A tyrosine on a loop marks this site on a DUF1934 domain-containing protein from Bacillaceae, beside strands bearing aromatic and other nonpolar side chains. The starting 75-residue minibinder meets it mainly through two helices. Every structure and binding outcome here is computed, and none is measured.

Target sequence: MSNQVLNVDISVDTEIKDPNGTEEVISRQEKGSYIQRGSLHLIKYKEEMEEVGVVHTTVIITGEKITLKREGPVKMHQVFRIGANTESIYRHPYGQFRMETRTNRMEYYKGEGNRSGKIFIQYEVVLNEDEPREHTLEMKFKEEDA

Starting binder: MSDEPVDIKIYRLGGGKYEIEIRVKYNKDNKEEIIKEVVETALKVLKENKGQTIELIDALFSLVAKVIKEIEESD

Structure prediction before any mutation:
């Protein structure tokens, strides 16, 4: 079936490497939805930012591109595409930050019955012309139990 | 020496965690001016800080929003 809507548990794990070799791992757990319409796959969840408000995140997965959008009190549109250097602006109430993303590796896997999946992205980010930081993102989703 | 009415320091703790110190001197007559200076100082400190990440930006400005709320609610 090529059309599907699921309530899902979502885990997001991001490893960020400093040029000096220092590693940081950031882990988040969220509840949200997975939506499939033909070849288009969407993951949606909410994040409450203290004193700022609720941010709505949509991950848009197509054949050769993954887009991460954050909307609400902040706005961000980050595009991942193998071999591309993509540009976006992170808009915050207090400022704007130019972001460049260079995607080195990008994979999307579906579990049995299309009730789970995994996104894996290796990329570099440059914010406001600062030095590049290597990121490894792993996002997993799985249909909610009962 | 910190004679400035706004001082912001960022310490990285690892694992995407930060300790952020915001120190603000203000009175009832200059709240609006100081609120603007908090925002400007945060932007300056972030620009000068090597290793900017979205996570740091989000953490810093969530704390800034909290500080602004405290200033606005103080009497």
């Amino acid at each position: 079936m090529s059309n599907q809507v699921l309530n899902v548990d979502i885990s997001v794990d991001t490893e960020i490497k400093d040029p000096n070799g220092t590693e940081e791992v950031i882990s988040r757990q969220e509840k949200g939805s997975y939506i499939q319409r033909g070849s288009l796959h969407l993951i949606k969840y909410k994040e409450e930012m203290e004193e700022v408000g609720v941010v709505h995140t949509t991950v848009i997965i197509t054949g050769e591109k993954i887009t991460l959008k954050r909307e609400g009190p902040v706005k961000m549109h980050q595009v991942f595409r193998i071999g591309a250097n993509t540009e976006s602006i992170y808009r915050h109430p207090y400022g704007q930050f130019r972001m460049e993303t260079r995607t080195n590796r990008m994979e999307y896997y579906k579990g049995e019955g299309n009730r789970s999946g995994k996104i894996f992205i290796q990329y570099e980010v440059v914010l406001n012309e600062d030095e590049p930081r290597e990121h490894t993102l792993e996002m997993k989703f799985k249909e909610e139990d009962a | 020496m910190s004679d400035e009415p706004v001082d912001i320091k960022i310490y990285r703790l690892g694992g995407g965690k930060y300790e952020i110190e915001i120190r603000v001197k203000y009175n009832k007559d200059n709240k609006e001016e100081i609120i603007k200076e908090v925002v400007e100082t945060a932007l300056k400190v972030l620009k000068e800080n090597k290793g900017q990440t979205i996570e740091l930006i989000d953490a810093l400005f969530s704390l800034v929003a909290k500080v602004i709320k405290e200033i606005e609610e103080s009497d």

Each design mutates the parent, the best binder so far.

## Position 58

Binder Asp58, on helix 2, touches the target's Met49, salt-bridges Arg70 and hydrogen-bonds Tyr90, near the like-charged Glu47. Is D58Y predicted to bind more strongly?

No, it appears comparable, and the parent stays. The binder sits differently, with the tyrosine against target Met49, Val55, Arg70, Val74 and Met76, hydrogen-bonding the Gly72 and Val74 backbones. These contacts may offset the lost salt bridge.

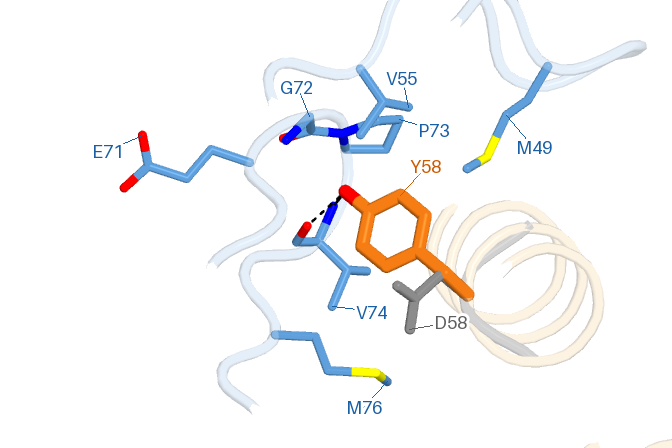
D58Y, with the old binder overlaid on the new pose: old side chain gray, new orange, and target residues including Met49, Val74 and Met76 blue. In every panel, a dashed line is a polar contact in that particular model; only those that persist from model to model count as bonds in the text.

## Positions 43 and 46

On binder helix 1, Leu43 and Leu46 both rest against target Phe97. What do L43T and L46F do to complex formation?

It is predicted to be favoured, and both carry forward. Phe46 keeps the Phe97 contact, Thr43 lets go, and binder Arg12 gains a salt bridge to target Glu24. Pairing aromatic rings may help, though neither mutation is tested alone.

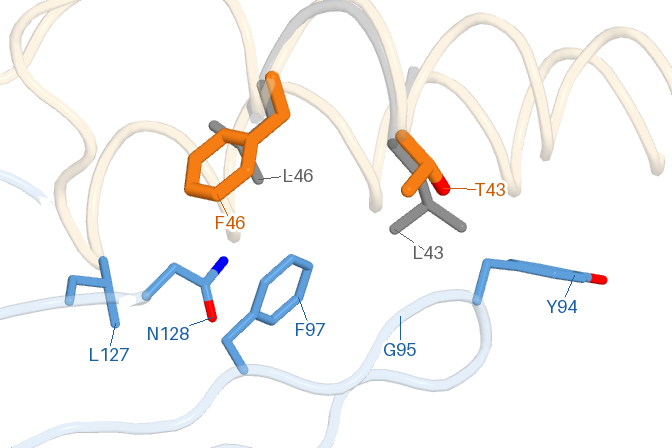
L43T and L46F near target Tyr94, Phe97 and Leu127.

## Position 52

Binder Gln52, in a loop, touches target Leu127 and Asp130, its backbone hydrogen-bonding the latter. Would Q52K bind more weakly or more strongly?

Probably neither: the prediction is roughly equal, so the parent stands. Lysine adds a salt bridge to Asp130 and a backbone hydrogen bond to target Arg133, perhaps worth little in competition with water.

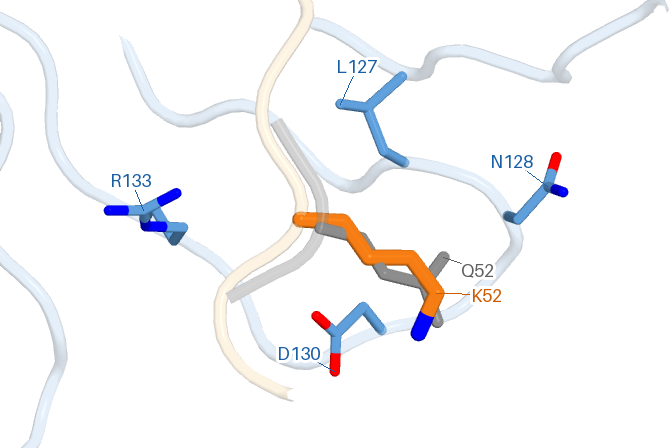
Q52K beside target Leu127, Asp130 and Arg133.

## Position 62

Binder Ser62, on helix 2, hydrogen-bonds target His92. Would one expect S62D to bind less well?

No, better binding is expected, and the mutation is kept. Aspartate touches target Met49 and hydrogen-bonds the backbones of Glu50, Glu51 and Val52. Backbone NH groups suit a carboxylate, which plausibly outweighs repulsion from Glu50.

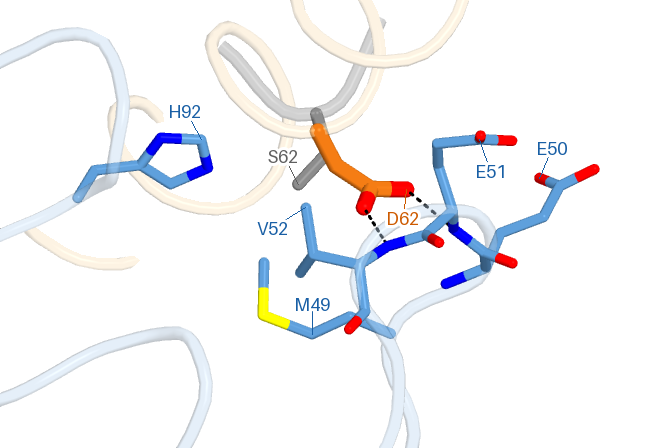
S62D with target Met49, Glu50, Glu51, Val52 and His92.

## Serine at 58

Binder Asp58 still engages target Met49, Arg70 and Tyr90. Does D58S hurt binding?

Yes, predicted binding suffers greatly, and Asp58 stays. No reliable placement emerges for the binder. Serine probably supplies neither aspartate's charge pairing nor tyrosine's compensating bulk.

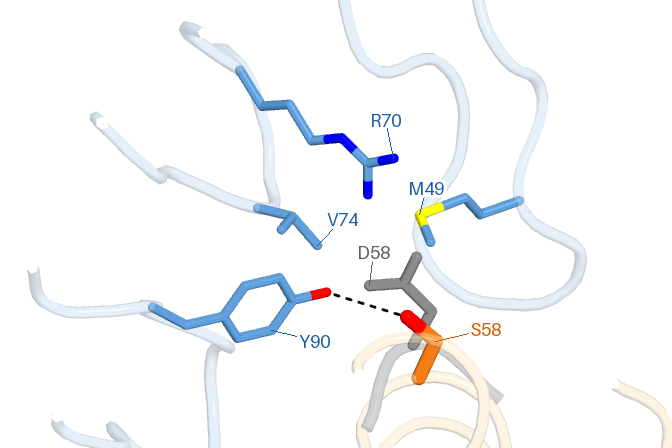
D58S with target Met49, Arg70 and Tyr90.

## Positions 54 and 55

On binder helix 2, Ile54 nestles among target Met76, Tyr90 and Met99, while Glu55 touches target Ile26. Are I54W and E55I predicted to strengthen binding?

No, it appears weaker, and both are dropped. Ile55 still touches Ile26, but Trp54 leaves the methionines, lying against target Arg70 and Tyr90. Tryptophan may be too large here, although the two mutations' effects cannot be separated.

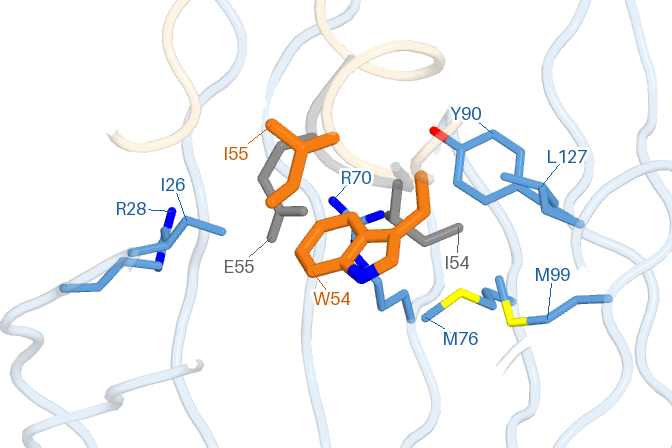
I54W and E55I with target Ile26, Arg70, Met76, Tyr90 and Met99.

## Position 57

Binder Ile57, on helix 2, contacts target Tyr90, Phe97 and Leu127. How does I57L affect complex formation?

The prediction favours it, making this the parent. Leucine keeps the same partners, while binder Thr43 reaches Phe97 and binder Asp58 adds a backbone hydrogen bond to Tyr90. Moving the side chain's branch point may let the helices settle better.

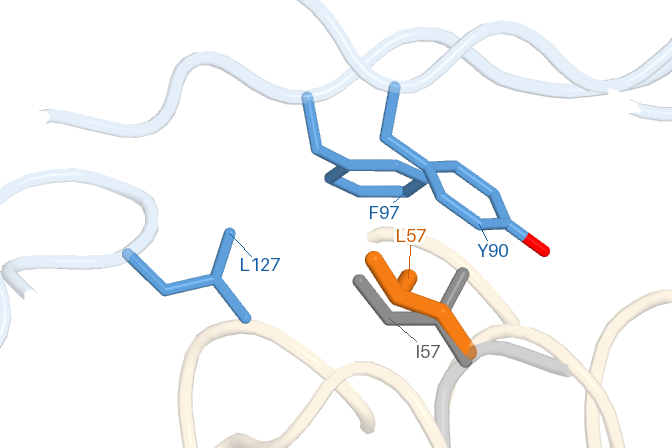
I57L against target Tyr90, Phe97 and Leu127.

## Positions 17, 54 and 62

Binder Lys17, on strand 2, grazes target Glu24; Ile54 meets target Met76, Tyr90 and Met99; Asp62 holds the target's Glu50–Val52 backbone. Would K17Y, I54W and D62R together weaken or strengthen binding?

They are predicted to weaken it greatly, and none is kept. With no dependable complex to inspect, the cause is uncertain, but arginine cannot accept hydrogen bonds as aspartate does.

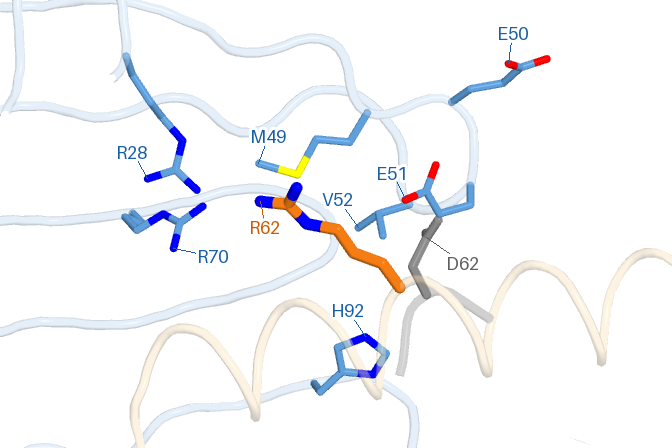
D62R with target Glu50, Glu51, Val52 and Arg70.

## Position 15

Binder Gly15, in a loop, hydrogen-bonds target Glu24 through its backbone. Would one anticipate poorer binding from G15N?

No, comparable binding is anticipated, and the parent remains. Asparagine bonds to the backbone of target Ser27 instead, apparently an even trade.

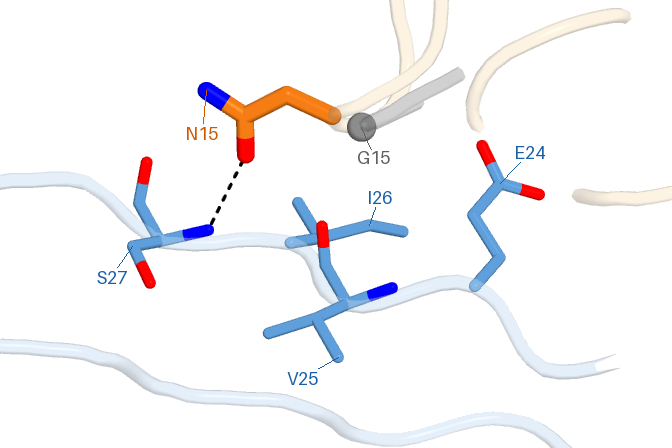
G15N alongside target Glu24 through Ser27.

## Positions 12, 50 and 61

Binder Arg12, on strand 1, pairs with target Glu24, and binder loop residue Lys50 has no regular partner. On helix 2, Phe61 lies against target His92, Tyr94 and Phe97, its backbone bonding to His92. Do R12F, K50R and F61W harm binding?

Yes, severely in the prediction, so all are discarded. Arg50 gains a salt bridge to target Asp130, but the links to Glu24 vanish. Trp61 keeps its aromatic neighbours without the backbone bond. No single mutation can be blamed.

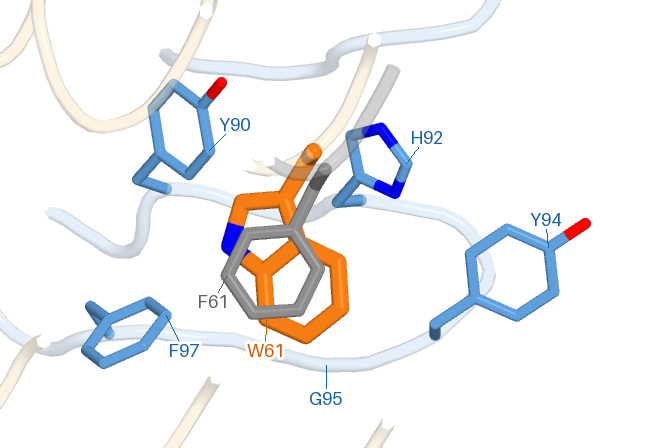
F61W among target His92, Tyr94 and Phe97.

## Positions 61 and 69

Binder Phe61 occupies that aromatic cluster, and Lys69, farther along helix 2, salt-bridges target Glu51. Is a design with F61Q and K69R predicted to bind more strongly?

No, it appears far weaker, and the parent is retained. The binder finds no convincing position. Since arginine preserves the charge, losing the ring is the likelier cause, though unproven.

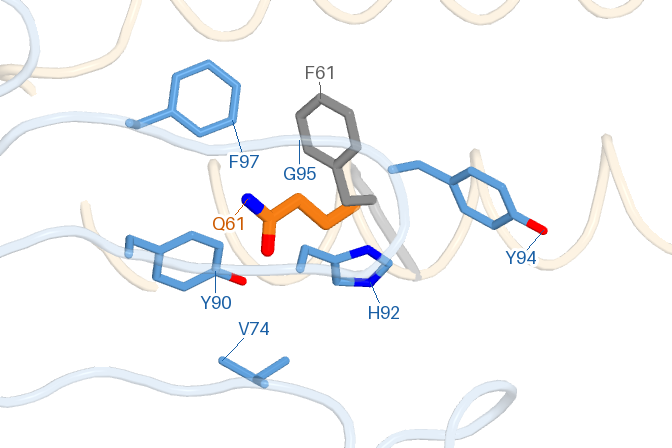
F61Q, overlaid on the earlier design's pose, with target His92, Tyr94 and Phe97.

## Positions 15 and 57

Binder Gly15 bonds to target Glu24, and Leu57 sits against target Tyr90, Phe97 and Leu127. What follows for complex formation from G15K and L57Y?

It is predicted to be strongly disfavoured, and neither carries forward. Lys15 only brushes target Glu24 through Ile26. Tyr57 leaves Leu127 and reaches target His92, Gly95 and Gln96, while binder Asp58 and Phe61 lose their backbone hydrogen bonds. The larger ring may displace helix 2, though G15K could contribute.

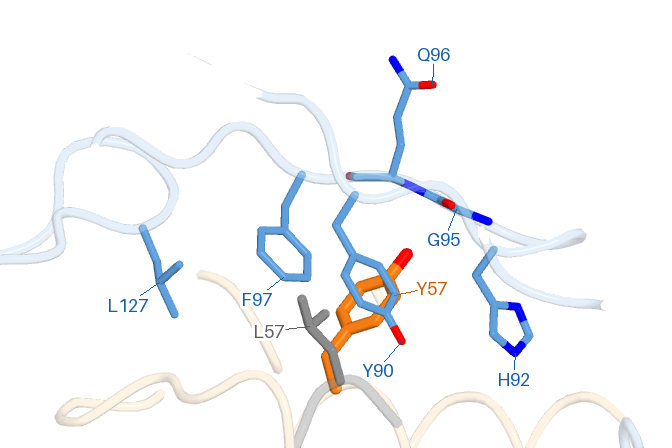
L57Y with target Tyr90, His92, Gly95, Gln96 and Phe97.

## Position 61

Binder Phe61 spans target His92, Tyr94 and Phe97. Would F61V alone bind more weakly or more strongly than the parent?

Far more weakly, by prediction, so Phe61 stays. Valine touches only His92, and binder Ile54 loses target Met99. A short, branched side chain seems unable to bridge the three rings.

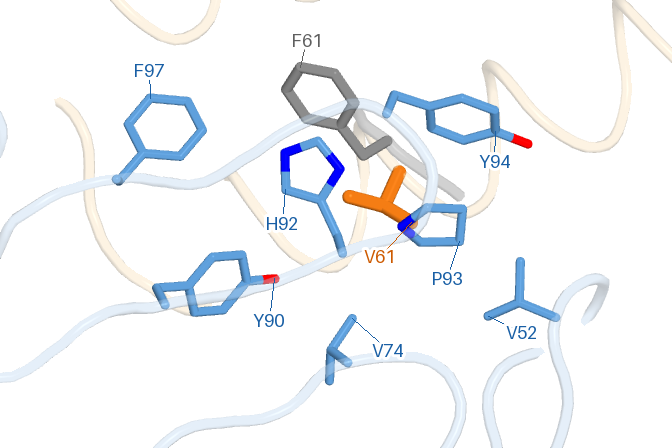
F61V with target His92, Tyr94 and Phe97.

## Positions 12, 15 and 52

Binder Arg12 and Gly15 both engage target Glu24, while Gln52 touches target Leu127 and Asp130. Should one expect R12P, G15N and Q52K to reduce binding?

No, better binding is expected, and all three are adopted. Pro12 makes no lasting target contact, Asn15 bonds to the target's Ser27 backbone, and Lys52 adds a salt bridge to Asp130 and a backbone bond to target Arg133. G15N and Q52K each look neutral alone, so proline or the combination may be responsible; the contacts do not settle which.

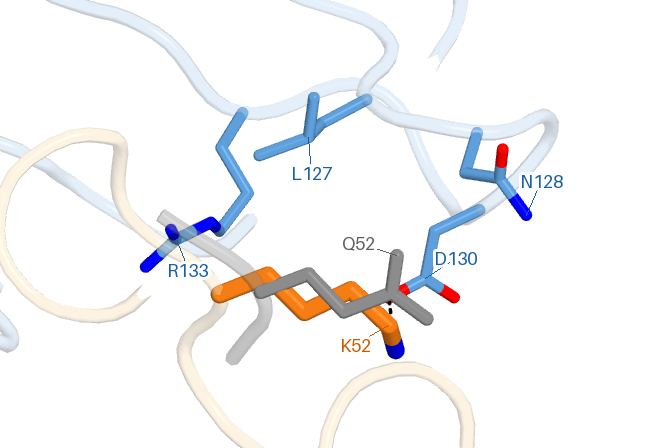
Q52K with target Leu127, Asn128, Asp130 and Arg133.

## Positions 3, 43 and 54

Binder loop residue Asp3 has no stable target contact, Thr43 touches target Phe97, and Ile54 now meets target Met76, Tyr90, Met99 and Leu127. Do D3N, T43K and I54V cost any binding?

No, they are predicted to be essentially neutral, and the parent stands. Lys43 skims target Tyr94, Gly95 and Phe97. Val54 loses only Leu127, suggesting that a smaller aliphatic residue can serve.

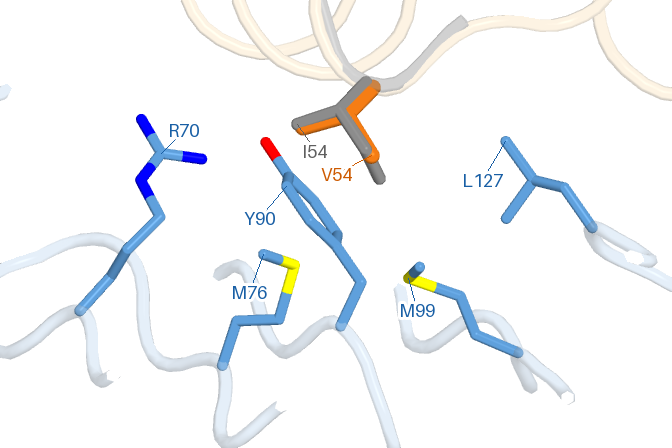
I54V with target Met76, Tyr90, Met99 and Leu127.

## Position 65

Binder Ala65, on helix 2, lies against target Tyr94. Is A65L predicted to bind more tightly?

No, it appears weaker, and alanine stays. Leucine adds contacts with target Glu51 and Val52, but binder Val64 loses Tyr94. The added bulk may push helix and loop apart.

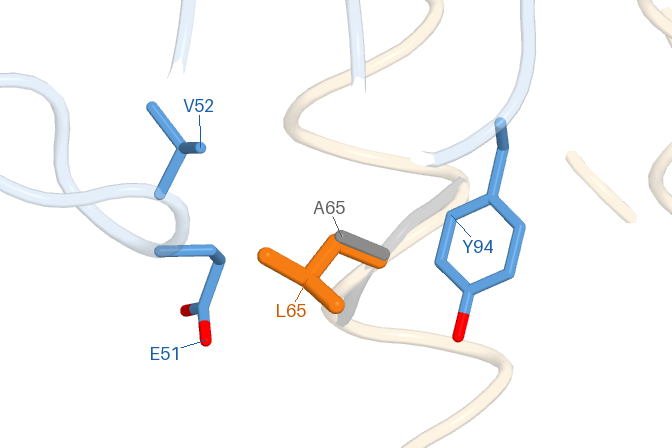
A65L with target Glu51, Val52 and Tyr94.

## What does this target want?

The best design carries R12P, G15N, L43T, L46F, Q52K, I57L and S62D, and is predicted to bind far better than the start.

Its sequence: MSDEPVDIKIYPLGNGKYEIEIRVKYNKDNKEEIIKEVVETATKVFKENKGKTIELLDALFDLVAKVIKEIEESD

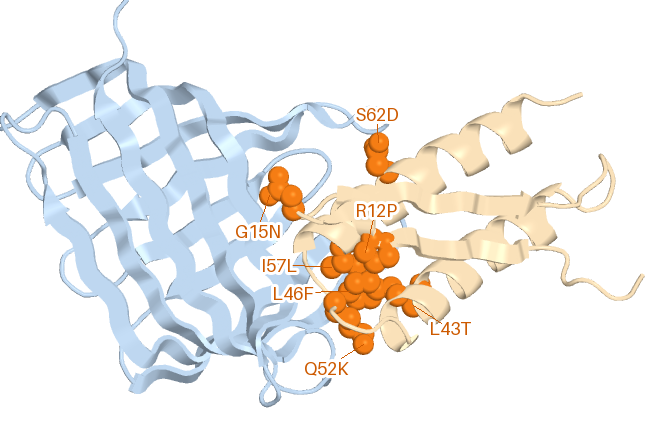
The final complex, target pale blue and binder pale orange, with side chains that differ from the start as orange spheres.

The predictions favour an interface carried by helix 2, with closely sized nonpolar side chains: phenylalanine at 61 among target His92, Tyr94 and Phe97, leucine at 57, isoleucine or perhaps valine at 54, and a small alanine at 65. They also favour aspartate at 62 to grip the target's Glu50–Val52 backbone, and aspartate at 58 facing target Arg70, although tyrosine there does comparably in another pose. Binder Phe46 and the Pro12, Asn15 and Lys52 trio have support only as combinations or parts of them.

The clearest things to avoid are serine at 58, valine at 61 and, less severely, leucine at 65. Designs with tryptophan at 54, tyrosine at 57, glutamine or tryptophan at 61, or arginine at 62 are also predicted to bind worse, though each carries other mutations too.